User: The target is a globin domain-containing protein from Roseobacteraceae.

Target sequence: MPSSHQIVAVRRSFLLASSRDDALVANFYGLLFSENPGLRAIFPQDMRGQHSKLKDMLQTALTSLHTPRALIAPLKALGARHQGYGARPEHYPVVASTLIATLREATGPLWTEETEDAWSAVLGFVAEHMIAGAKEAAAAA

Starting nanobody, numbered sequentially: EVQLVESGGGVVQPGGSLRLSCVASRIDFRYVTMAWYRQTPGNQRDWLATIISRKYAFYADSVKGRFTVSRDNAKNTVYLQMNSLRPEDTALYYCRDLNRGYWGQGTLVTVSS

Backbone model:
């Protein structure tokens, strides 16, 4: 579970990154696919809806971090859907590290190791429950 | 260019332990995502573990509870602590820089009775 200090750090750094970079989500997908071309096949050809979905997911997750239990079922459902698209457990840390790199670039010298750890904790929580949901779905099939 | 050098492989009996090291050069190690893979002859490389920060790590089910990945940013080094080793863990072990896609040369682990 992320700590209260980590939640504050994540919310603050997201606000800063968003205010400095209107194209934050587009930059994320650009970096993801340029460094991991094999991942492109898991995503739809038309990426217009994916930018909106990721932004909405991030905003929802950040808003709900104070009640993280409420996120578990939605995150498991999300993981189950992504397993159907071909996502595997090793892909989740790649996505998380790419998002962190995108945010770090957007905030520049204000990014600290504490901020890095806070995002890693939050994205680790997200990935853990998505992986669990995907695993539960595979077992039921 | 980034260089990754694995070490610590060797021969060990079943139930034994080894610690692998991967030293990275020419990168800002503080923010690099590092992973461990292994490969047996005739097969693709299998993902084992990824460390995405100073302490947050993910593991494949096959090694969870037995292997631990860690890092020392001051030494530009990532470690794989392997406990309760089994003959099926015999493989060539690689570290990888996931941000840039670089691989090390590999270090051989042999688990035999």
């Amino acid at each position: 579970m992320p700590s209260s200090h980590q939640i504050v750090a994540v919310r603050r750094s997201f606000l800063l990154a968003s205010s400095r970079d209107d194209a934050l989500v587009a930059n994320f997908y650009g970096l993801l696919f340029s460094e991991n071309p094999g991942l492109r096949a898991i995503f739809p050809q038309d990426m217009r809806g994916q930018h909106s979905k990721l932004k909405d997911m991030l905003q929802t997750a950040l808003t709900s971090l104070h009640t993280p239990r409420a996120l578990i079922a939605p995150l498991k459902a999300l993981g189950a859907r992504h397993q159907g698209y071909g996502a595997r457990p090793e892909h989740y840390p790649v996505v998380a590290s790419t998002l962190i790199a995108t945010l770090r670039e957007a905030t520049g010298p204000l990014w600290t190791e504490e901020t890095e750890d806070a995002w890693s904790a939050v994205l680790g929580f997200v990935a853990e429950h998505m992986i669990a949901g995907a695993k539960e779905a595979a077992a039921a099939a | 260019e980034v260089q990754l050098v694995e070490s610590g492989g060797g021969v060990v009996q079943p139930g034994g332990s080894l610690r692998l090291s991967c030293v990275a050069s020419r990168i800002d190690f503080r923010y690099v995502t590092m992973a461990w893979y292994r490969q047996t002859p005739g097969n693709q490389r299998d993902w084992l573990a990824t460390i995405i920060s100073r302490k947050y790590a993910f593991y494949a089910d096959s090694v969870k509870g037995r292997f631990t990945v860690s890092r020392d940013n001051a030494k530009n080094t990532v470690y794989l602590q392997m406990n309760s080793l089994r003959p099926e863990d015999t493989a060539l072990y690689y570290c990888r820089d996931l941000n840039r896609g670089y691989w090390g040369q590999g270090t051989l682990v042999t688990v035999s009775s």

Model: All structures and effects described here come from a prediction model, and real binding may differ.

User: What does p.Thr33Asn do? The binder's Thr33, in CDR1, rests against target Ser97.

Model: It is predicted to diminish binding. Asn33 hydrogen-bonds to Ser97, but binder Tyr31, Ile52 and Phe58 lose contact with target Trp111, Ser120 and Ile131, respectively. The new bond probably does not repay the looser fit.

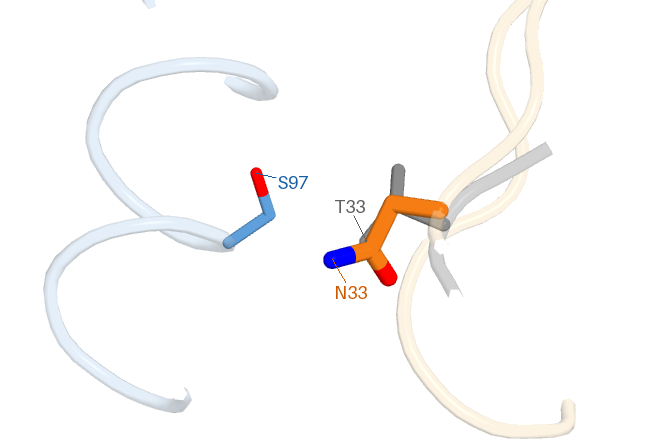
The p.Thr33Asn site beside Ser97, with the old side chain gray, the new one orange and target residues blue. The close-ups each come from a single predicted structure, whose polar contacts are dashed; only those that persist from model to model count as bonds in the text.

User: What about p.Thr50Val + p.Ile52His in CDR2? Both original residues touch target Pro93, and Ile52 also meets Ser120.

Model: This pair is expected to reduce affinity sharply. The model cannot place the binder reliably, so there are no contacts to interpret. A polar ring may fit poorly where isoleucine sat, but either mutation could be responsible.

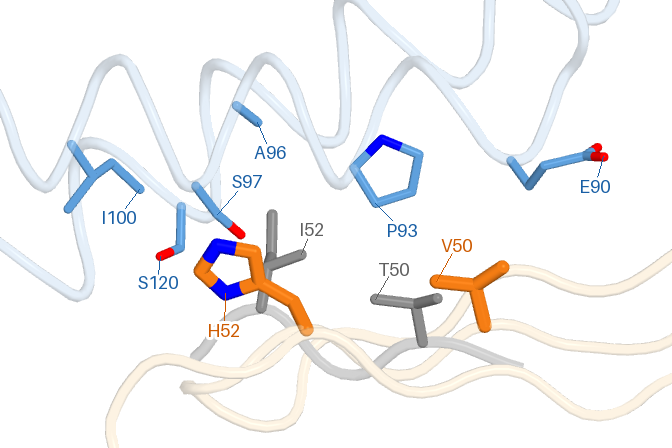
The p.Thr50Val + p.Ile52His sites with target Pro93, Ala96, Ser97 and Ser120.

User: Next is p.Tyr31Val + p.Phe58Ile. Tyr31 in CDR1 lies against target Arg104, Trp111 and Glu116, while Phe58 in CDR2 covers Pro93, Gly124, Ala127 and Ile131.

Model: The design is predicted to diminish binding. Val31 has no lasting hold on the target, and Ile58 keeps only Pro93 and Gly124. New contacts from binder residues 53 to 55 apparently cannot replace the surface the rings supplied.

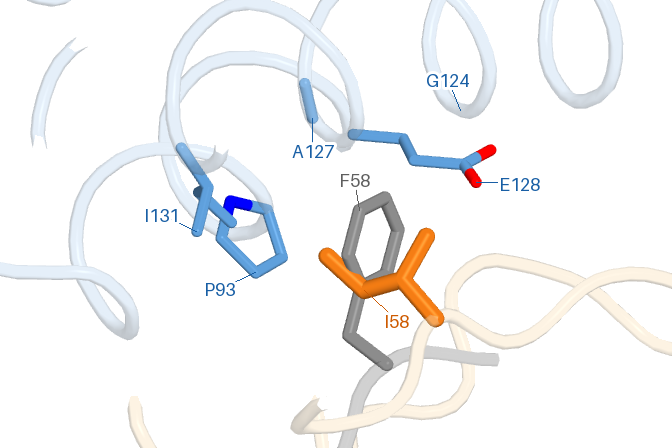
The p.Phe58Ile site with target Pro93, Gly124, Ala127 and Ile131.

User: And p.Tyr56Phe? This CDR2 tyrosine touches target Ser120 and Ala121.

Model: Predicted affinity is essentially unchanged, so the template stays. Phe56 meets Ser120 and Gly124. Binder Arg30 gains a salt bridge to target Glu113, while the contacts of binder Tyr31 with Trp111 and Ile52 with Ser120 disappear. The hydroxyl seems dispensable.

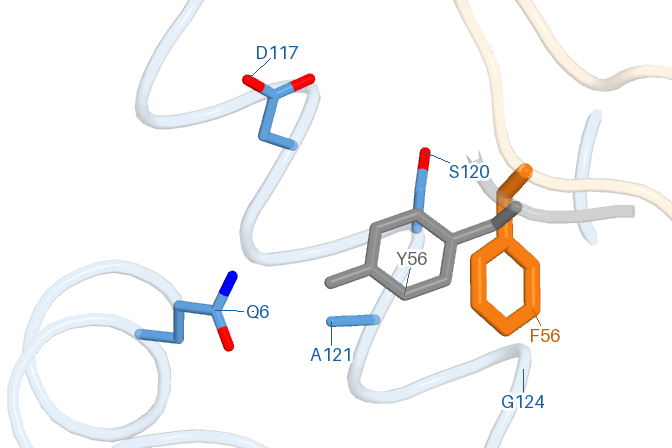
The p.Tyr56Phe site with target Ser120, Ala121 and Gly124.

User: How does p.Arg54Lys + p.Leu98Phe fare? Arg54 in CDR2 forms salt bridges with target Glu113 and Asp117, and Leu98 in CDR3 just grazes Val94.

Model: Together they are expected to reduce affinity. Phe98 settles against Val94, but Lys54 pairs only with Glu113, and binder Phe58 leaves target Ile131. Arginine's broad charged tip may span the acidic patch better, though the mutations are not separated here.

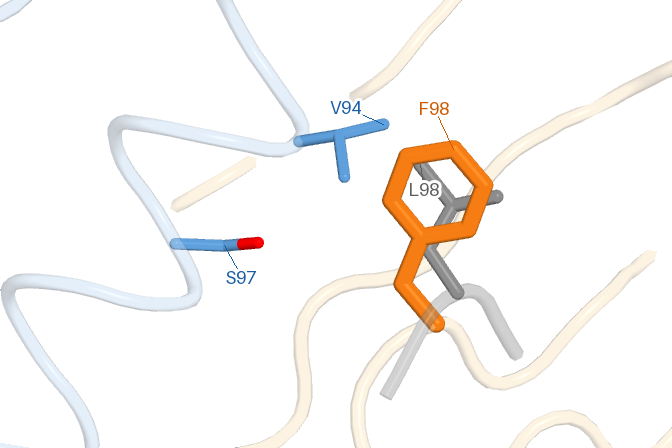
The p.Leu98Phe site with target Val94 and Ser97.

User: Arg30 in CDR1 only brushes target Glu113. What happens with p.Arg30Ser?

Model: The mutation is predicted to diminish binding. Ser30 makes no persistent contact, and the binder's Tyr31 and Ile52 let go of target Trp111 and Ser120, despite gains elsewhere. Even a loosely placed positive charge may help near this acidic surface.

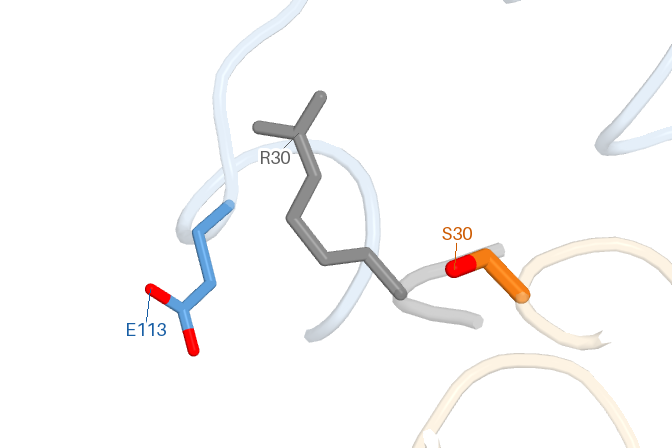
The p.Arg30Ser site beside target Glu113.

User: What about p.Tyr56Gln, at the tyrosine that meets target Ser120 and Ala121?

Model: It is expected to enhance affinity, and this design becomes the template. Gln56 touches Ser120 and Gly124, while binder Phe58 loses target Ile131. Phenylalanine reached the same residues without benefit, so contacts alone do not explain the gain. A flexible polar side chain may suit this spot better than a ring.

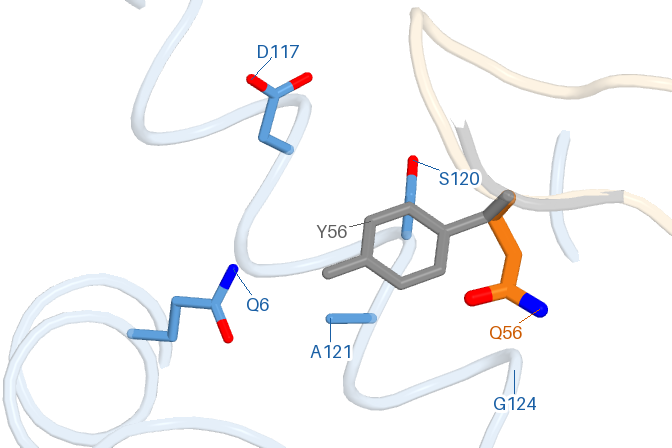
The p.Tyr56Gln site with target Ser120, Ala121 and Gly124.

User: With Gln56 in place, what does p.Tyr31Ile do? The tyrosine still contacts target Arg104, Trp111 and Glu116.

Model: That is predicted to diminish binding greatly. Ile31 touches Arg104 and makes a backbone hydrogen bond with it, but misses Trp111 and Glu116. Hydrophobicity alone seems insufficient here, and the reach and flat face of a ring probably matter.

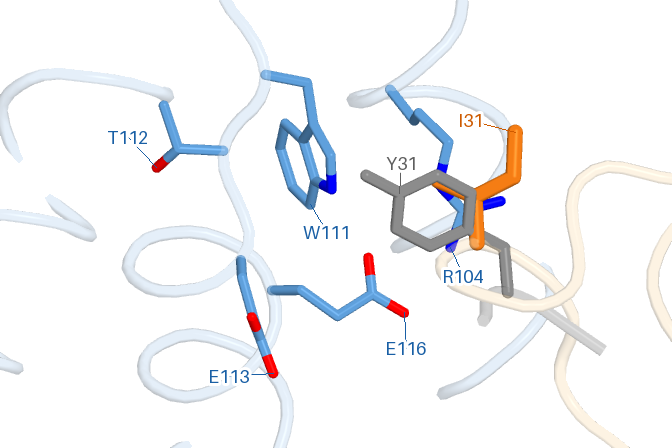
The p.Tyr31Ile site with target Arg104, Trp111 and Glu116.

User: And p.Ser53Gly? Ser53 in CDR2 has only faint contact with target Asp117 and Ser120.

Model: This mutation is predicted to boost binding, so Gly53 joins Gln56 in the template. The glycine lightly skims target Glu116, Asp117 and Ser120. Binder Tyr31 now reaches Thr112 and Glu113, hydrogen-bonding to the latter's backbone, although binder Arg54 gives up its Glu113 salt bridge. Removing the side chain may let the neighboring loops settle closer.

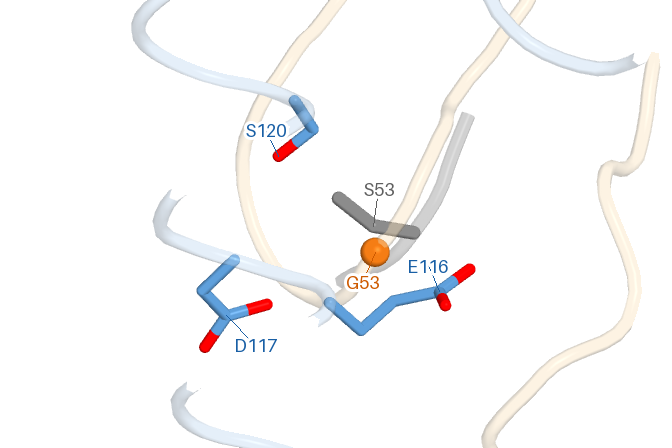
The p.Ser53Gly site with target Glu116, Asp117 and Ser120.

User: Binder Arg30 now lies against target Glu113. How does p.Arg30Leu compare?

Model: It is expected to reduce affinity. Leu30 still touches Glu113, but binder Ile52 loses target Ala96, and binder Arg54 loses its packing and backbone hydrogen bond with Asp117. Since neither serine nor leucine substitutes well, arginine's charge is probably what counts.

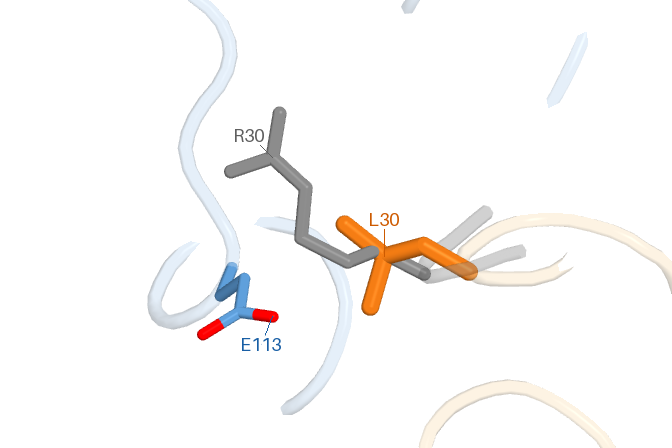
The p.Arg30Leu site beside target Glu113.

User: In this template, binder Thr33 both touches and hydrogen-bonds to target Ser97. What about p.Thr33Ser?

Model: The swap is predicted to diminish binding. Ser33 keeps the hydrogen bond but not the packing. Binder Tyr31 slips from target Thr112 and Glu113's backbone, and Ile52 from Pro93. Asparagine also offered a hydrogen bond, so threonine's compact branched shape seems the useful feature.

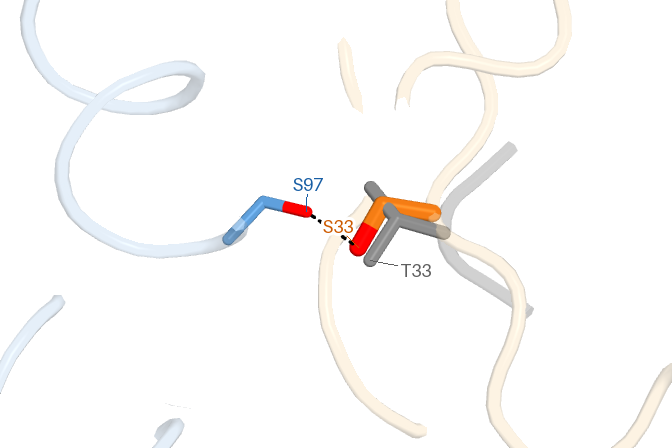
The p.Thr33Ser site beside target Ser97.

User: What does p.Phe58Ile do alone? The binder's ring currently covers target Pro93 and Gly124.

Model: It is expected to reduce affinity substantially. Ile58 touches the same residues, yet across the interface binder Arg30 leaves target Glu113, and Tyr31 leaves Trp111 and Thr112. A flat ring over proline and glycine may set the angle of the whole nanobody.

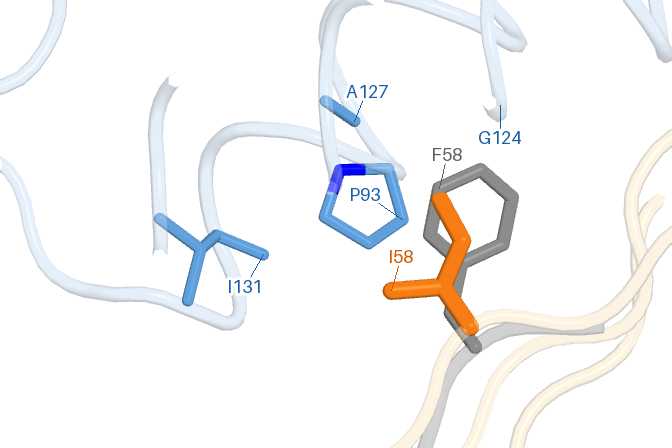
The p.Phe58Ile site with target Pro93 and Gly124.

User: Next is p.Thr50Asp, where the CDR2 threonine sits against target Pro93.

Model: This is predicted to diminish binding markedly. Asp50 stays by Pro93, but the nanobody shifts. Its Thr33 moves onto Pro93 and its Tyr31 onto Ala101, leaving Trp111 and Thr112, while its Arg30 loses Glu113. Burying a charge against a nonpolar proline is the likely cost.

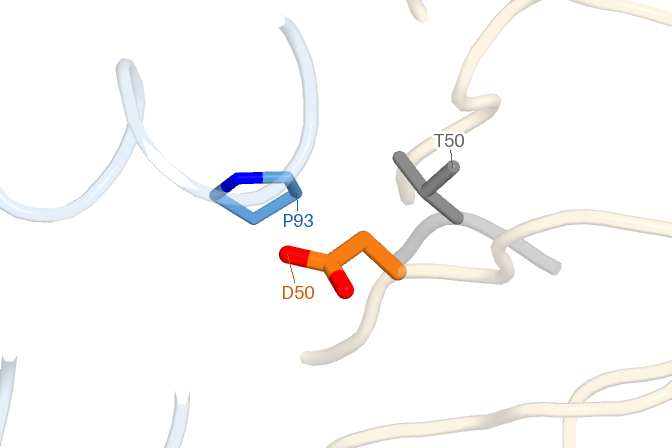
The p.Thr50Asp site beside target Pro93.

User: What about p.Tyr31Phe + p.Asn99Arg? Tyr31 contacts target Arg104, Trp111, Thr112, Glu113 and Glu116, with hydrogen bonds to the Trp111 and Glu113 backbone. Asn99 in CDR3 hydrogen-bonds to target Ser97.

Model: The pair is expected to enhance affinity, and both mutations enter the template. Phe31 keeps the ring's packing without those hydrogen bonds. Arg99 forms a salt bridge with target Glu35 and lies along Ser97 and Ala101, albeit near the positive Arg104. Binder Ile52 gains a backbone hydrogen bond with Ser120 and Leu98 closes on Val94, while Thr33 loses its bond to Ser97. The salt bridge plausibly helps, but neither mutation can be credited alone.

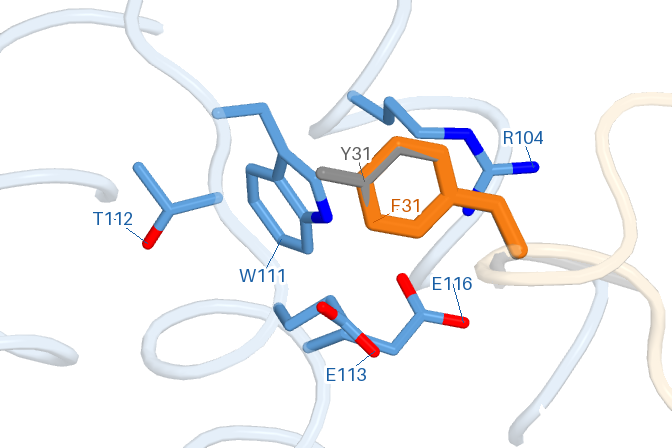
The p.Tyr31Phe site with target Arg104, Trp111, Thr112, Glu113 and Glu116.

User: How does p.Gly53Tyr + p.Leu98Arg fare? Binder Gly53 skims target Glu116, Asp117 and Ser120, and binder Leu98 rests on Val94.

Model: These mutations are predicted to diminish binding severely. Tyr53 meets target Ser97, Ile100 and Glu116, hydrogen-bonding to Ser97's backbone, while Arg98 only grazes Asn36 and Val94. Binder Phe31 loses Trp111, Thr112 and Glu113. The new bulk may prop CDR1 away, though the weakened Val94 contact could also contribute.

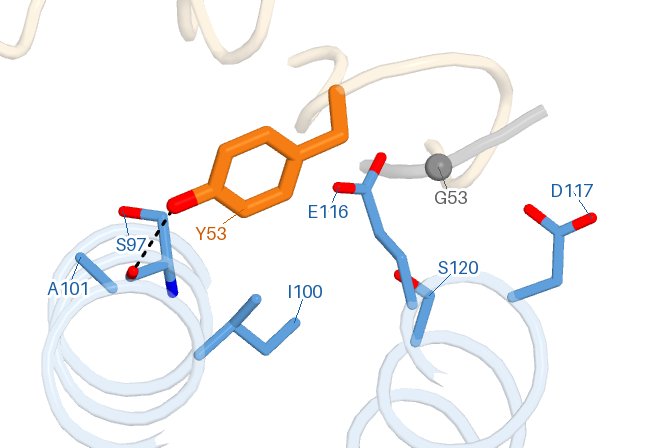
The p.Gly53Tyr site with target Ser97, Ile100, Glu116, Asp117 and Ser120.

User: And p.Arg30Glu + p.Phe58Tyr? Binder Arg30 touches target Glu113, and Phe58 covers Pro93 and Gly124.

Model: The design is expected to reduce affinity by a wide margin. Glu30 puts a negative charge beside Glu113, and Tyr58 contacts target Tyr92, Pro93 and Ala127 but not Gly124. Binder Arg54 regains its Glu113 salt bridge, while Ile52 loses its bond with Ser120. Repulsion fits the other results at position 30, but the tyrosine may share responsibility.

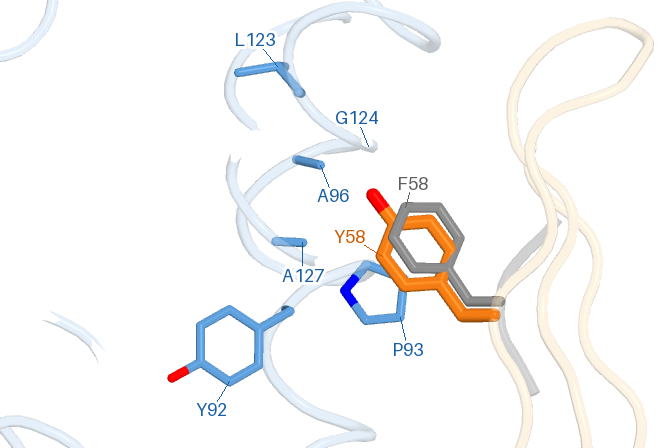
The p.Phe58Tyr site with target Tyr92, Pro93, Gly124 and Ala127.

User: What about p.Phe31Gln + p.Phe58His? Binder Phe31 contacts target Arg104, Trp111, Thr112, Glu113 and Glu116, and Phe58 lies over Pro93 and Gly124.

Model: This combination is predicted to diminish binding drastically. No dependable binding arrangement emerges, so the new contacts are unknown. Making both nonpolar rings polar probably weakens anchors on opposite sides of the interface, though their separate effects are unresolved.

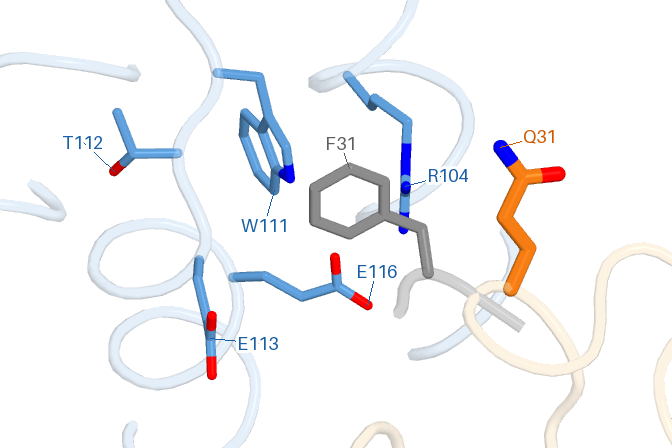
The p.Phe31Gln site with target Arg104, Trp111, Thr112, Glu113 and Glu116.

User: Which design comes out best overall?

Model: The template carrying p.Tyr31Phe + p.Ser53Gly + p.Tyr56Gln + p.Asn99Arg. It is predicted to bind far better than the starting nanobody, and its interface is modelled with confidence.

Final sequence: EVQLVESGGGVVQPGGSLRLSCVASRIDFRFVTMAWYRQTPGNQRDWLATIIGRKQAFYADSVKGRFTVSRDNAKNTVYLQMNSLRPEDTALYYCRDLRRGYWGQGTLVTVSS

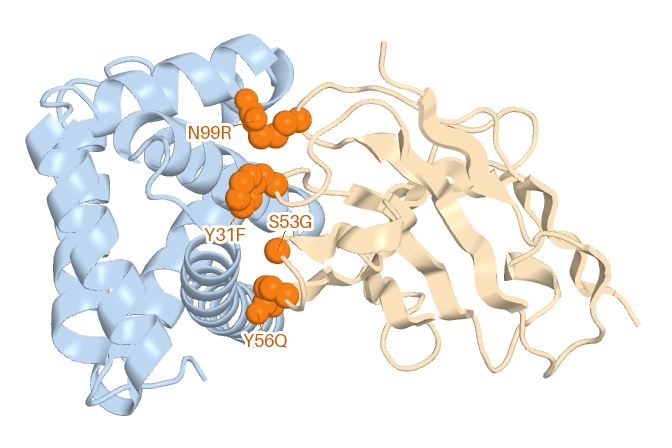
The final complex, with the target pale blue, the binder pale orange and side chains that differ from the start as orange spheres.

User: What does this target want from a binder?

Model: The predictions favor aromatic anchors at binder positions 31 and 58: phenylalanine or tyrosine against target Arg104, Trp111 and Glu116, and phenylalanine over Pro93 and Gly124. Between them, the binder's compact, uncharged Thr33, Thr50 and Ile52 fit around target Pro93 and Ser97. Glycine is favored at binder position 53 and glutamine at 56, both near target Ser120.

Positive charge appears to suit the acidic edges, with binder Arg30 by target Glu113 and Arg54 bridging Glu114 and Asp117. Binder Arg99 pairs with target Glu35, although its benefit is seen only alongside Phe31. Binder Leu98 on target Val94, and the unvaried framework contacts of Trp47 with Pro89 and Glu90 and of Asp61 with Lys135, round out the interface.

The predictions argue against replacing either ring with a branched aliphatic residue, putting an acid at binder position 50, removing the positive charge at 30, or trading Thr33 for serine or asparagine. Bulk at 53 and polar replacements at 31, 52 or 58 also look unfavorable, though that evidence comes only from paired mutations.